# Reading a nanobody interface on an Mrr domain, one replacement at a time

The binder covers a surface built mostly from helices, with short loops at its edge. This surface is largely greasy, with polar and charged groups scattered through it. It belongs to a restriction endonuclease type IV Mrr domain-containing protein from Rhodobacterales, and the binder is a nanobody. Everything said here about structure or binding comes from a structure prediction model; none of it has been measured in a laboratory.

Target sequence: MATEMELAAILCSLILGGEVEQRHYFDVVDRRHHIRVDCETDSHVVEVGFDDKRSSNDSLHQALFSANLTGKLPMIVIIDTNGFEENVQYQIETVARMTGVSYMTVTEDFLIRWQMTEPFRQNRSTLFRQVETAAVN

Starting nanobody: EVQLVESGGGLVQTGGSLRLSCTASGSISIFNSMGWYRQVPGTQYELVAGITSGGLTLYEDSVKGRFTISRDNAKNTLYLQMNSLKPEDTGMYYCAGITISTRSSSWGQGTQVTVSS

The predicted pose of the binder on its target:
Amino acid sequence: MATEMELAAILCSLILGGEVEQRHYFDVVDRRHHIRVDCETDSHVVEVGFDDKRSSNDSLHQALFSANLTGKLPMIVIIDTNGFEENVQYQIETVARMTGVSYMTVTEDFLIRWQMTEPFRQNRSTLFRQVETAAVN
Amino acid sequence: EVQLVESGGGLVQTGGSLRLSCTASGSISIFNSMGWYRQVPGTQYELVAGITSGGLTLYEDSVKGRFTISRDNAKNTLYLQMNSLKPEDTGMYYCAGITISTRSSSWGQGTQVTVSS
């Protein structure tokens, strides 16, 4: 649980530049409801799933509905932690293509390495501070 | 705001061991991950080892099996146990903590590790 939340945050905040767990409201017959978008950027609503079949099946529905509510482009990203069956991947990719949903997969290892190397992607002043530690900036 | 201070570096012979410590001025639980980084003068920094708040670890290939990263949240300290040291492990070792929500990192001042032949 905590590990899955951490991986999603790496993907959303550090890689995609988005905000996690954004709520959007809509009314159905005098009642207000909401959905929660896993990751939202300026251009996309992103459903983040793991290589669990149930999680992957719900993602297309949520991505498309969220896109309709927000006017943004739908995207699905699957975080592969345990290996992903080729048959399931083919089906999801095929339906995503048919419906205009961007689809991609990333590995857990890639996300962990991305987080650990984040300091190297920070601005030039941070890098110079590391080089000049003895100078006490 | 949280300050990190490395200690435990020094001069050691090839095959020897050192244990680096990184002590924080506040709670290290604020970091999503922490790591040890090193620089040989005139080169780029490289990640030596990292550990997430959930306990997942990552090691550079050249140190796997020889180095062990660990953290003690009660003592607000990150450790790097370095065994079977080689001259190529010589460098300045830095401790850092990374916070995803603010896209920020906190760095220590570094501790020198020198491995003689």
């Amino acid at each position: 649980m905590a590990t899955e939340m951490e991986l999603a945050a790496i993907l959303c905040s550090l890689i995609l530049g988005g905000e996690v767990e954004q709520r959007h409201y809509f009314d159905v017959v005098d009642r207000r409801h909401h959905i929660r978008v896993d990751c939202e950027t300026d251009s996309h609503v992103v459903e983040v799933g793991f290589d669990d079949k149930r999680s992957s099946n719900d993602s297309l529905h949520q991505a498309l509905f969220s896109a309709n509510l927000t006017g943004k482009l739908p995207m699905i990203v699957i975080i592969d932690t345990n290996g992903f069956e080729e048959n399931v991947q083919y089906q999801i990719e095929t339906v995503a293509r048919m419906t205009g949903v961007s689809y991609m997969t990333v590995t857990e290892d890639f996300l962990i390495r991305w987080q650990m190397t984040e300091p190297f992607r920070q601005n030039r002043s941070t890098l110079f501070r590391q080089v000049e530690t003895a100078a006490v900036n | 705001e949280v300050q990190l201070v490395e200690s435990g570096g020094g001069l050691v012979q090839t095959g020897g061991s050192l244990r680096l410590s990184c002590t924080a001025s506040g709670s290290i639980s604020i970091f999503n991950s922490m790591g040890w980084y090193r620089q040989v003068p005139g080169t780029q920094y490289e990640l030596v080892a990292g550990i997430t708040s959930g306990g997942l670890t990552l090691y550079e290939d050249s140190v796997k099996g020889r180095f062990t990263i660990s953290r003690d949240n009660a003592k607000n300290t990150l450790y790097l146990q370095m065994n079977s040291l080689k001259p190529e492990d010589t460098g300045m070792y830095y401790c850092a903590g990374i916070t995803i929500s603010t896209r920020s990192s906190s760095w220590g001042q570094g501790t020198q590790v020198t491995v003689s032949s």

Residues are numbered sequentially along each chain, so loop positions may differ from antibody numbering schemes. In the starting model, the binder's Ile100 in CDR3 lies against target Ala9, Leu14 and Gln115, while its Leu56 and Leu58 in CDR2 cover target Ile112. Framework residues Tyr37, Tyr45, Leu47 and Trp107 add contacts around target Met116, Pro119 and Phe120. Each variant below is compared with the running best, which at first is this starting design.

1. Binder Thr52, in CDR2, rests on target Glu6, and Ser105, in CDR3, only grazes target Pro119. True or false: Thr52Asn plus Ser105Thr is predicted to boost the binder's affinity for the target. True, predicted affinity goes up, and both replacements join the running best. Thr105 now sits firmly against Pro119, as does Tyr37, while Asn52 makes only marginal contact with Ala2, Glu6, Ile112, Gln115 and Met116. Threonine's extra methyl group may help against proline, but the two changes are not separated, and Ser33 loses its contacts with Gln115 and Met116.

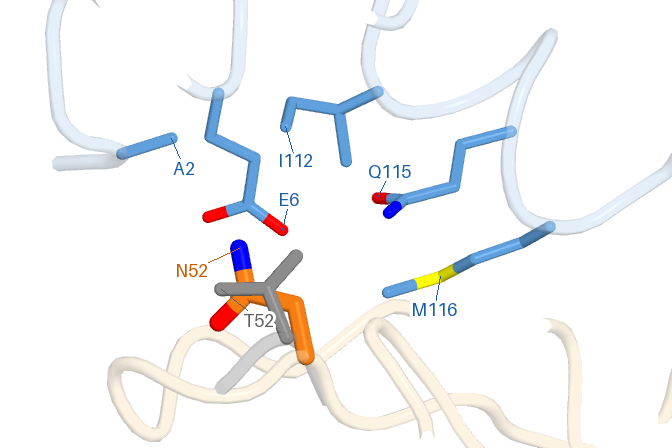
Close-up of Thr52Asn, with the old side chain in gray, the new one in orange, and target residues Ala2, Glu6, Ile112, Gln115 and Met116 in blue. Only one of the repeated predictions is pictured each time, with dashes for its possible hydrogen bonds; the text counts only contacts that most of the models share.

2. Ser104, in CDR3, has no steady contact with the target. Is the Ser104Thr variant predicted to bind the target more strongly? No, it appears comparable, and Ser104 stays. Thr104 reaches target Gln122 only marginally. Elsewhere Tyr45 gains contact with Val131, and Ile100 with Ile10. One added methyl group at the fringe probably has too little to press against to matter.

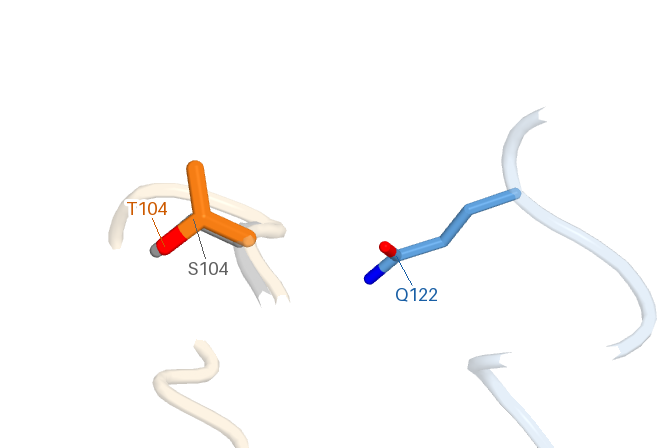
Close-up of Ser104Thr, with the old binder laid onto the new pose and target residue Gln122 drawn.

3. Asn32, in CDR1, lies at the edge of contact with target Glu6 and Gln115; Ile51, in CDR2, is similarly marginal to Met116. Compare the Asn32Leu, Ile51Tyr variant with the running best: which is predicted to bind the target more tightly? The running best does, and it keeps Asn32 and Ile51. The model does not place the variant reliably, so no new contacts can be read from it. Leucine gives up asparagine's polarity beside two polar target residues, and tyrosine adds bulk, but which change does the harm is unresolved.

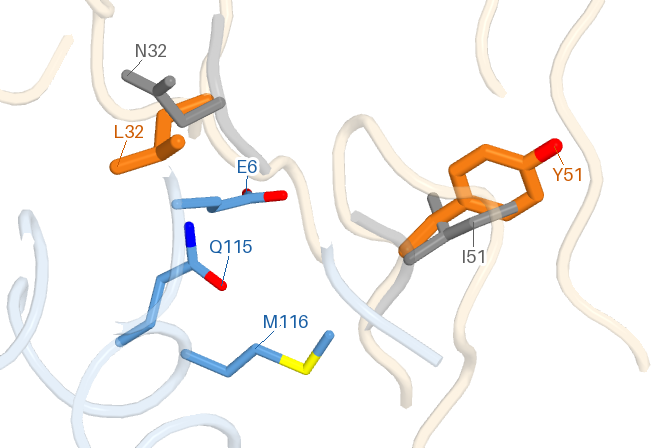
Close-up of Asn32Leu and Ile51Tyr, with the variant laid onto the earlier design's pose and target residues Glu6, Gln115 and Met116 drawn.

4. Ser53, in CDR2, makes a hydrogen bond to target Glu6. True or false: Ser53Ala is predicted to strengthen binding to the target. False; predicted binding is essentially unchanged, and Ser53 is kept. Alanine cannot make that side-chain hydrogen bond and only skims Glu6, while Tyr45 picks up contact with target Leu127. The lost hydrogen bond therefore seems to carry little weight in the model, perhaps because the new contact makes up for it.

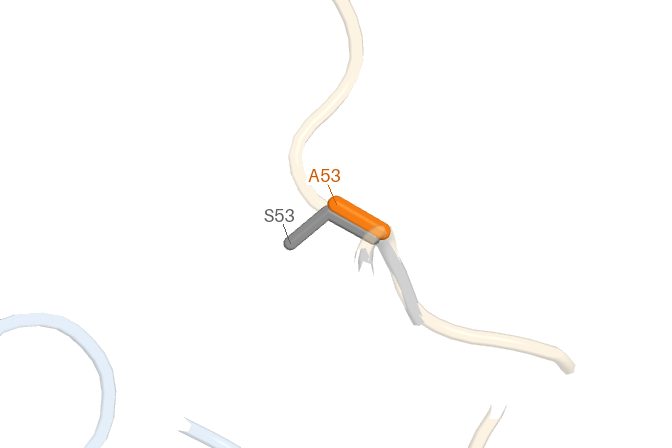
Close-up of Ser53Ala, with the old binder laid onto the new pose and no target residue near enough to be drawn.

5. Asn52 still has only marginal contacts, and Ile98, in CDR3, sits against target Met116, Glu118 and Pro119. Is binding to the target predicted to be enhanced by the Asn52Thr, Ile98Phe variant? No, it is essentially unaltered, so Asn52 and Ile98 remain. Phe98 moves onto Leu14, Gln115 and Glu118, giving up Met116 and Pro119, and Tyr37 also loses Pro119. Ser33 meanwhile regains its hydrogen bond to Gln115 and its contact with Met116. The larger aromatic ring seems to trade one set of contacts for another.

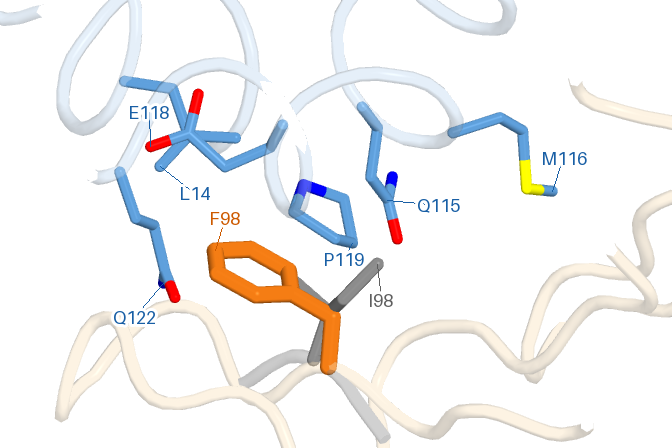
Close-up of Ile98Phe, with target residues Leu14, Gln115, Met116, Glu118, Pro119 and Gln122 drawn.

6. Asn32 skirts target Glu6 and Gln115, and Gly50, in CDR2, comes close to Met116 without settling on it. True or false: Asn32Ala plus Gly50Arg is predicted to boost the binder's affinity for the target. False; predicted affinity goes down, and by a large margin. Asn32 and Gly50 stay. The pose is too uncertain to yield contacts. Arginine puts a long, charged side chain where glycine has none, which is a plausible source of trouble, though the pairing leaves the blame shared.

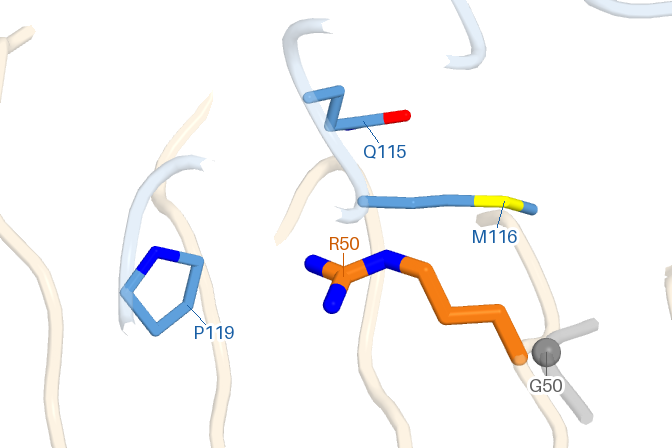
Close-up of Gly50Arg, with target residues Gln115, Met116 and Pro119 drawn.

7. Asn32 is now changed alone, from its marginal spot beside target Glu6 and Gln115. Is the Asn32Asp variant predicted to bind the target more strongly? No, it appears comparable, and asparagine is retained. Asp32 is similar in size and touches the same two residues just as lightly. A negative charge near Glu6 might be expected to repel, but contact this slight probably gives it little influence.

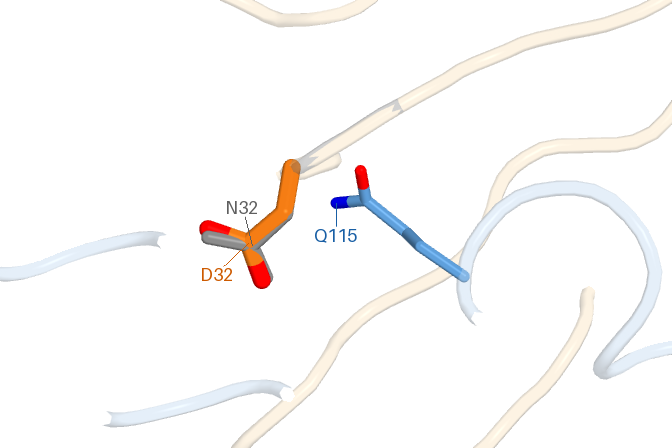
Close-up of Asn32Asp, with the old binder laid onto the new pose and target residue Gln115 drawn.

8. Ser53 hydrogen-bonds to target Glu6, and Thr105 lies against Pro119. Compare the Ser53His, Thr105Ser variant with the running best: which is predicted to bind the target more tightly? The running best does, and both its residues stay. His53 has no steady target contact, while Ser105 still reaches Pro119; Ser33 gains Met116 and Tyr45 gains Leu127. Since Ser53Ala also lost the hydrogen bond at no predicted cost, histidine's bulk or the shorter residue at 105 may matter more, but the test cannot say which.

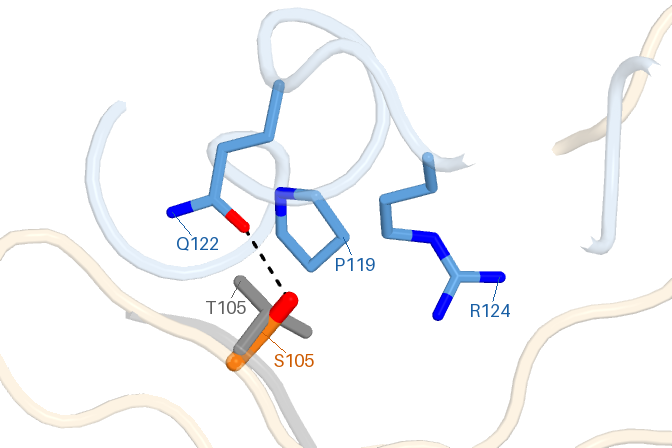
Close-up of Thr105Ser, with the old binder laid onto the new pose and target residues Pro119, Gln122 and Arg124 drawn.

9. Gly50 sits near target Met116. Arg103, in CDR3, forms a salt bridge with target Glu19 and hydrogen bonds to the backbone of Ser13 and Gly18. True or false: Gly50Ser plus Arg103Ala is predicted to strengthen binding to the target. False; predicted binding gets much weaker, and Gly50 and Arg103 are kept. The model offers no dependable pose. Alanine has neither the charge to pair with Glu19 nor a polar group to replace those hydrogen bonds, a likely part of the loss, though Gly50Ser may contribute.

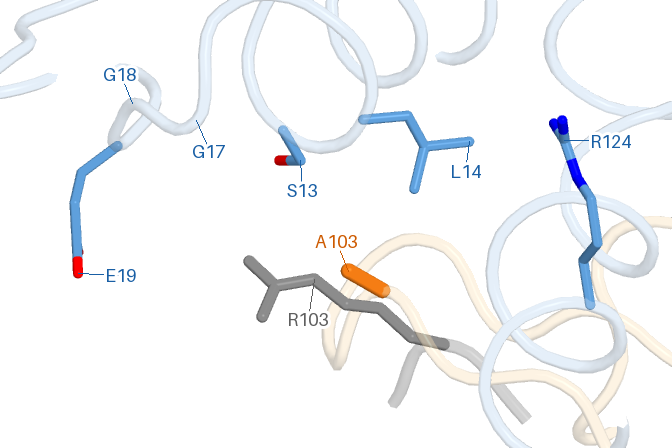
Close-up of Arg103Ala, with target residues Ser13, Leu14, Gly17, Gly18, Glu19 and Arg124 drawn.

10. Leu56, in CDR2, rests on target Ile112. Is binding to the target predicted to be enhanced by the Leu56Ile variant? Yes, enhanced, and Ile56 enters the running best. The new side chain lies against Met1 and Ala2 instead. Leucine and isoleucine are equally greasy and equal in size, so the benefit presumably comes from how the differently branched side chain fits; the contacts alone do not prove it.

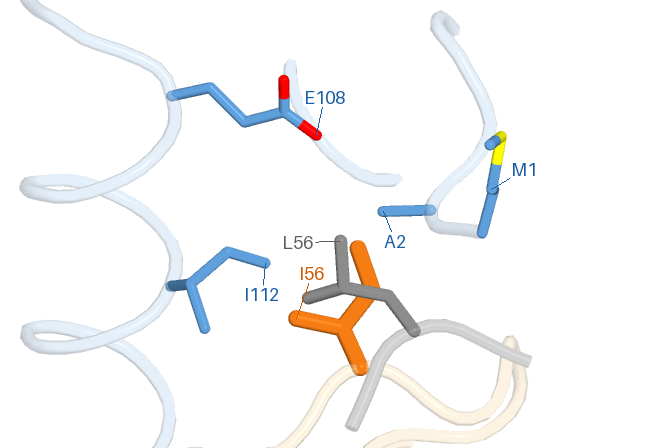
Close-up of Leu56Ile, with target residues Met1, Ala2, Glu108 and Ile112 drawn.

11. Gly55 has no steady target contact, while its neighbor Ile56 covers Met1 and Ala2. True or false: Gly55Ala plus Ile56Lys is predicted to boost the binder's affinity for the target. False; predicted affinity stays level, so Gly55 and Ile56 remain. Ala55 still touches nothing steadily. Lys56 forms a salt bridge with target Asp109 and lies along Ile112, and this opposite-charge pairing may offset the lost contact with Met1 and Ala2.

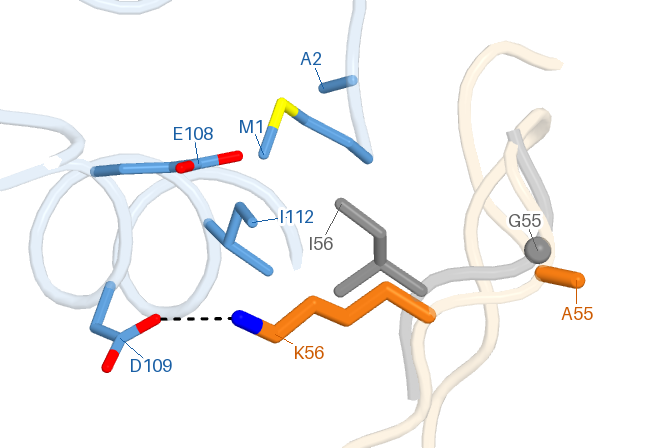
Close-up of Ile56Lys and Gly55Ala, with target residues Met1, Ala2, Glu108, Asp109 and Ile112 drawn.

12. Asn32 grazes target Glu6 and Gln115, and Ile98 sits against Pro119. Is the Asn32Leu, Ile98Met variant predicted to bind the target more strongly? No, it appears to bind far more weakly, and Asn32 and Ile98 stay. Leu32 keeps only a faint touch on Gln115, and Met98 shifts from Pro119 to Glu118. Ile100 also loses Ala9, and Arg103 loses Leu14. Swapping a greasy neighbor for a charged one suits methionine poorly, which may be part of the reason, but the two changes are not separated.

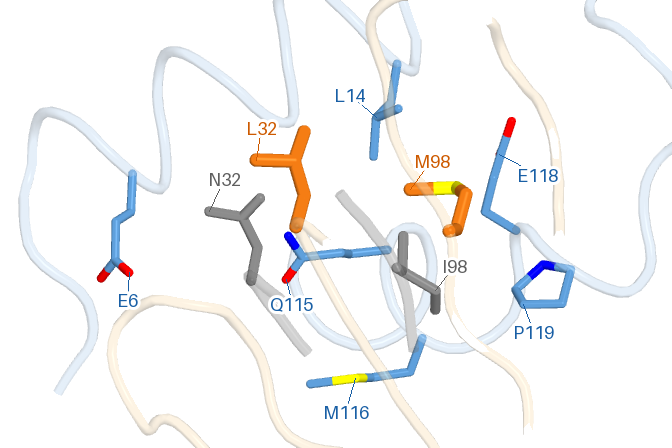
Close-up of Ile98Met and Asn32Leu, with target residues Glu6, Leu14, Gln115, Met116, Glu118 and Pro119 drawn.

13. Ile51 lies at the margin of target Met116, and Ile98 rests on Pro119. Compare the Ile51Pro, Ile98Tyr variant with the running best: which is predicted to bind the target more tightly? The running best does, by a wide margin, and it keeps both isoleucines. Pro51 touches Ile112 and Met116, while Tyr98 reaches Leu14 and Glu118 and hydrogen-bonds to Gln122. Leu47 gains Met116, and Ile56 gains Glu108 and Asp109. Against this, Tyr37 loses Pro119, Ser53 its hydrogen bond to Glu6, and Arg103 its contact with Leu14. The contacts do not explain so large a drop.

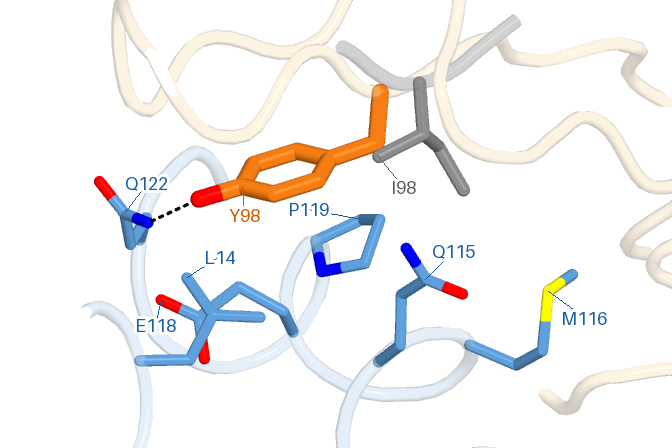
Close-up of Ile98Tyr, with target residues Leu14, Gln115, Met116, Glu118, Pro119 and Gln122 drawn.

14. Ile100, in CDR3, is set among target Ala9, Ile10 and Leu14. True or false: Ile100Val is predicted to strengthen binding to the target. False; predicted binding is essentially unchanged, and Ile100 stays. Val100 touches the same three residues, and Arg103 adds contact with Ser13. Valine is slightly smaller but just as nonpolar in character, which probably explains why the greasy contact survives.

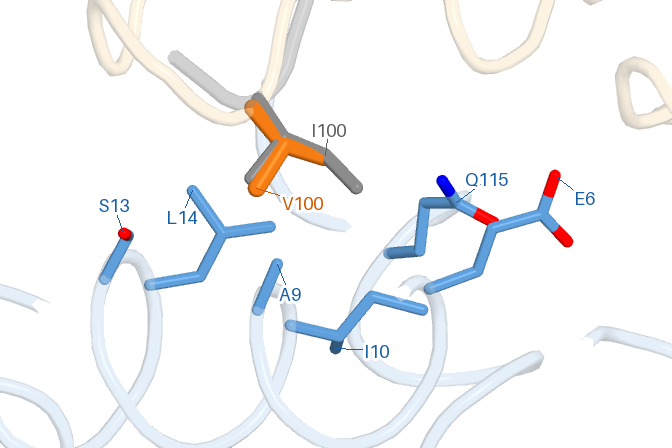
Close-up of Ile100Val, with target residues Glu6, Ala9, Ile10, Ser13, Leu14 and Gln115 drawn.

15. Ser33, in CDR1, sits against target Gln115, and Asn52 lightly touches Ala2, Ile112, Gln115 and Met116. Is binding to the target predicted to be enhanced by the Ser33Glu, Asn52Arg variant? No, it is greatly diminished, and Ser33 and Asn52 are kept. No trustworthy pose emerges. Two small, uncharged side chains give way to larger, charged ones close to nonpolar target residues, which probably fit badly there, although their separate effects are unknown.

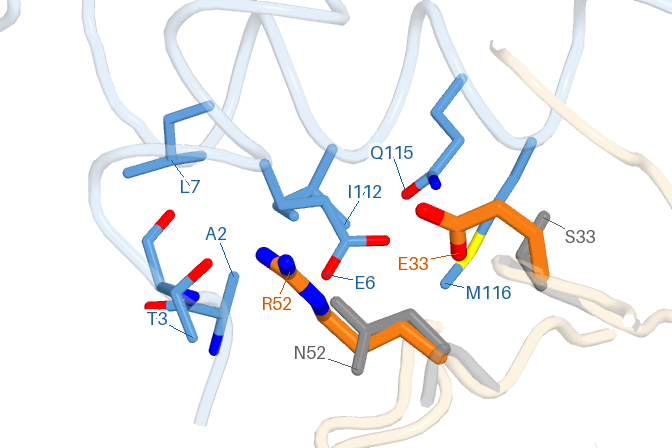
Close-up of Asn52Arg and Ser33Glu, with the variant laid onto the earlier design's pose and target residues Ala2, Thr3, Glu6, Leu7, Ile112, Gln115 and Met116 drawn.

16. Ile98 rests on target Pro119, and Ser104 only brushes Gln122. True or false: Ile98Val plus Ser104Thr is predicted to boost the binder's affinity for the target. True, predicted affinity goes up, and Val98 and Thr104 both enter the running best. Val98 contacts Glu118 as well as Pro119, and nearby Ala96 now meets Pro119 too. Thr104 has no steady contact, and Arg103 loses Leu14. Ser104Thr alone made no difference in an earlier background, so the smaller valine is the likelier source of the gain, but this is not proven.

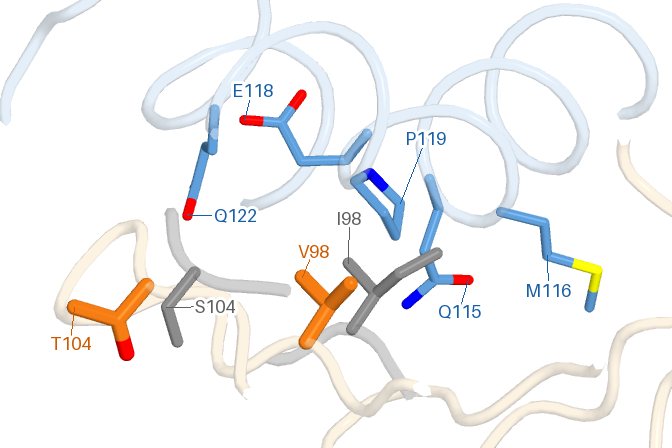
Close-up of Ile98Val and Ser104Thr, with target residues Gln115, Met116, Glu118, Pro119 and Gln122 drawn.

17. Ile56 now covers target Met1 and Ile112. Is the Ile56Thr variant predicted to bind the target more strongly? No, it appears comparable, and Ile56 remains. Thr56 holds on to Ile112 but loses Met1. Threonine is smaller and more polar, yet its remaining methyl group can still meet a greasy neighbor, which may be enough to keep the prediction level.

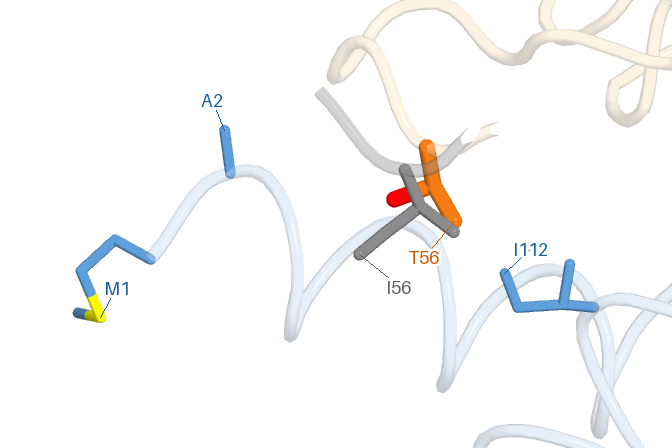
Close-up of Ile56Thr, with target residues Met1, Ala2 and Ile112 drawn.

18. Asn52 makes light contact with target Ala2, Glu6, Ile112, Gln115 and Met116, and Ala96, in CDR3, rests on Pro119. Compare the Asn52Ile, Ala96Ile variant with the running best: which is predicted to bind the target more tightly? The running best does, by a large margin, and it keeps Asn52 and Ala96. The variant's pose cannot be read with confidence. Isoleucine removes asparagine's polarity at 52 and adds bulk at 96; either could be responsible.

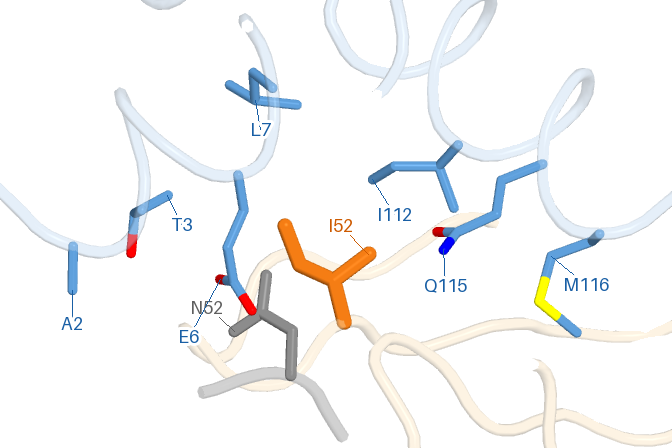
Close-up of Asn52Ile, with target residues Ala2, Thr3, Glu6, Leu7, Ile112, Gln115 and Met116 drawn.

The overall best is therefore the variant from paragraph 16, which carries Asn52, Ile56, Val98, Thr104 and Thr105. It is predicted to bind far better than the starting design, through an interface modelled with moderate confidence.

Final nanobody: EVQLVESGGGLVQTGGSLRLSCTASGSISIFNSMGWYRQVPGTQYELVAGINSGGITLYEDSVKGRFTISRDNAKNTLYLQMNSLKPEDTGMYYCAGVTISTRTTSWGQGTQVTVSS

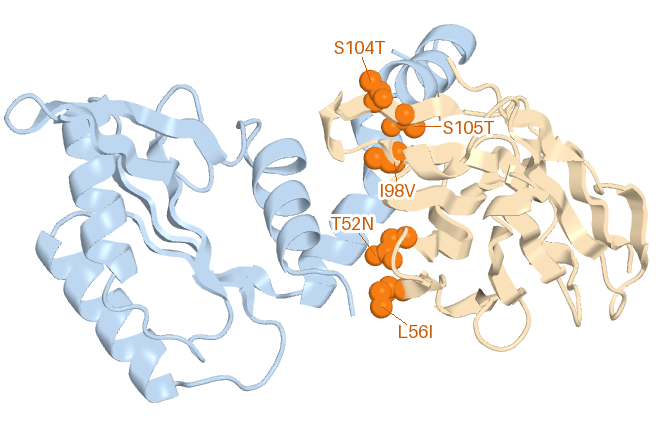
The whole final complex, with the target in pale blue, the binder in pale orange, and the side chains that differ from the start as orange spheres.

What does this target want from a binder? The predictions favor a compact, greasy CDR3 against its helices. Position 100 needs a branched nonpolar side chain, isoleucine or valine, against target Ala9 and Leu14. Position 98 seems to prefer valine near Pro119 and Glu118; phenylalanine is tolerated, while methionine and tyrosine appear only in variants that fare much worse. Ala96 and Thr105 also meet Pro119, and the one test of a larger residue at 96 goes badly, though in company with another change.

Arg103 supplies the positive charge that pairs with target Glu19, and it is best kept. In CDR2, position 56 favors isoleucine but accepts threonine, or lysine facing Asp109. Position 52 appears to suit a small polar residue; arginine and isoleucine there both accompany large predicted losses. Ser53 can become alanine without predicted cost, so its hydrogen bond to Glu6 looks optional. Gly50 and Ile51 are safest unchanged, since every variant altering them does worse, always alongside a second change. Asn32 accepts aspartate, whereas its nonpolar replacements appear only in losing pairs.

Tyr37, Tyr45, Leu47, Leu58 and Trp107 were never varied, so their value is inferred only from their contacts with target residues such as Met116, Pro119 and Phe120. Above all, the predictions advise against forcing bulk or charge into the tight central positions, and against counting contacts as proof of affinity: the tyrosine at 98 gained a hydrogen bond in a variant that was still predicted to bind far more weakly.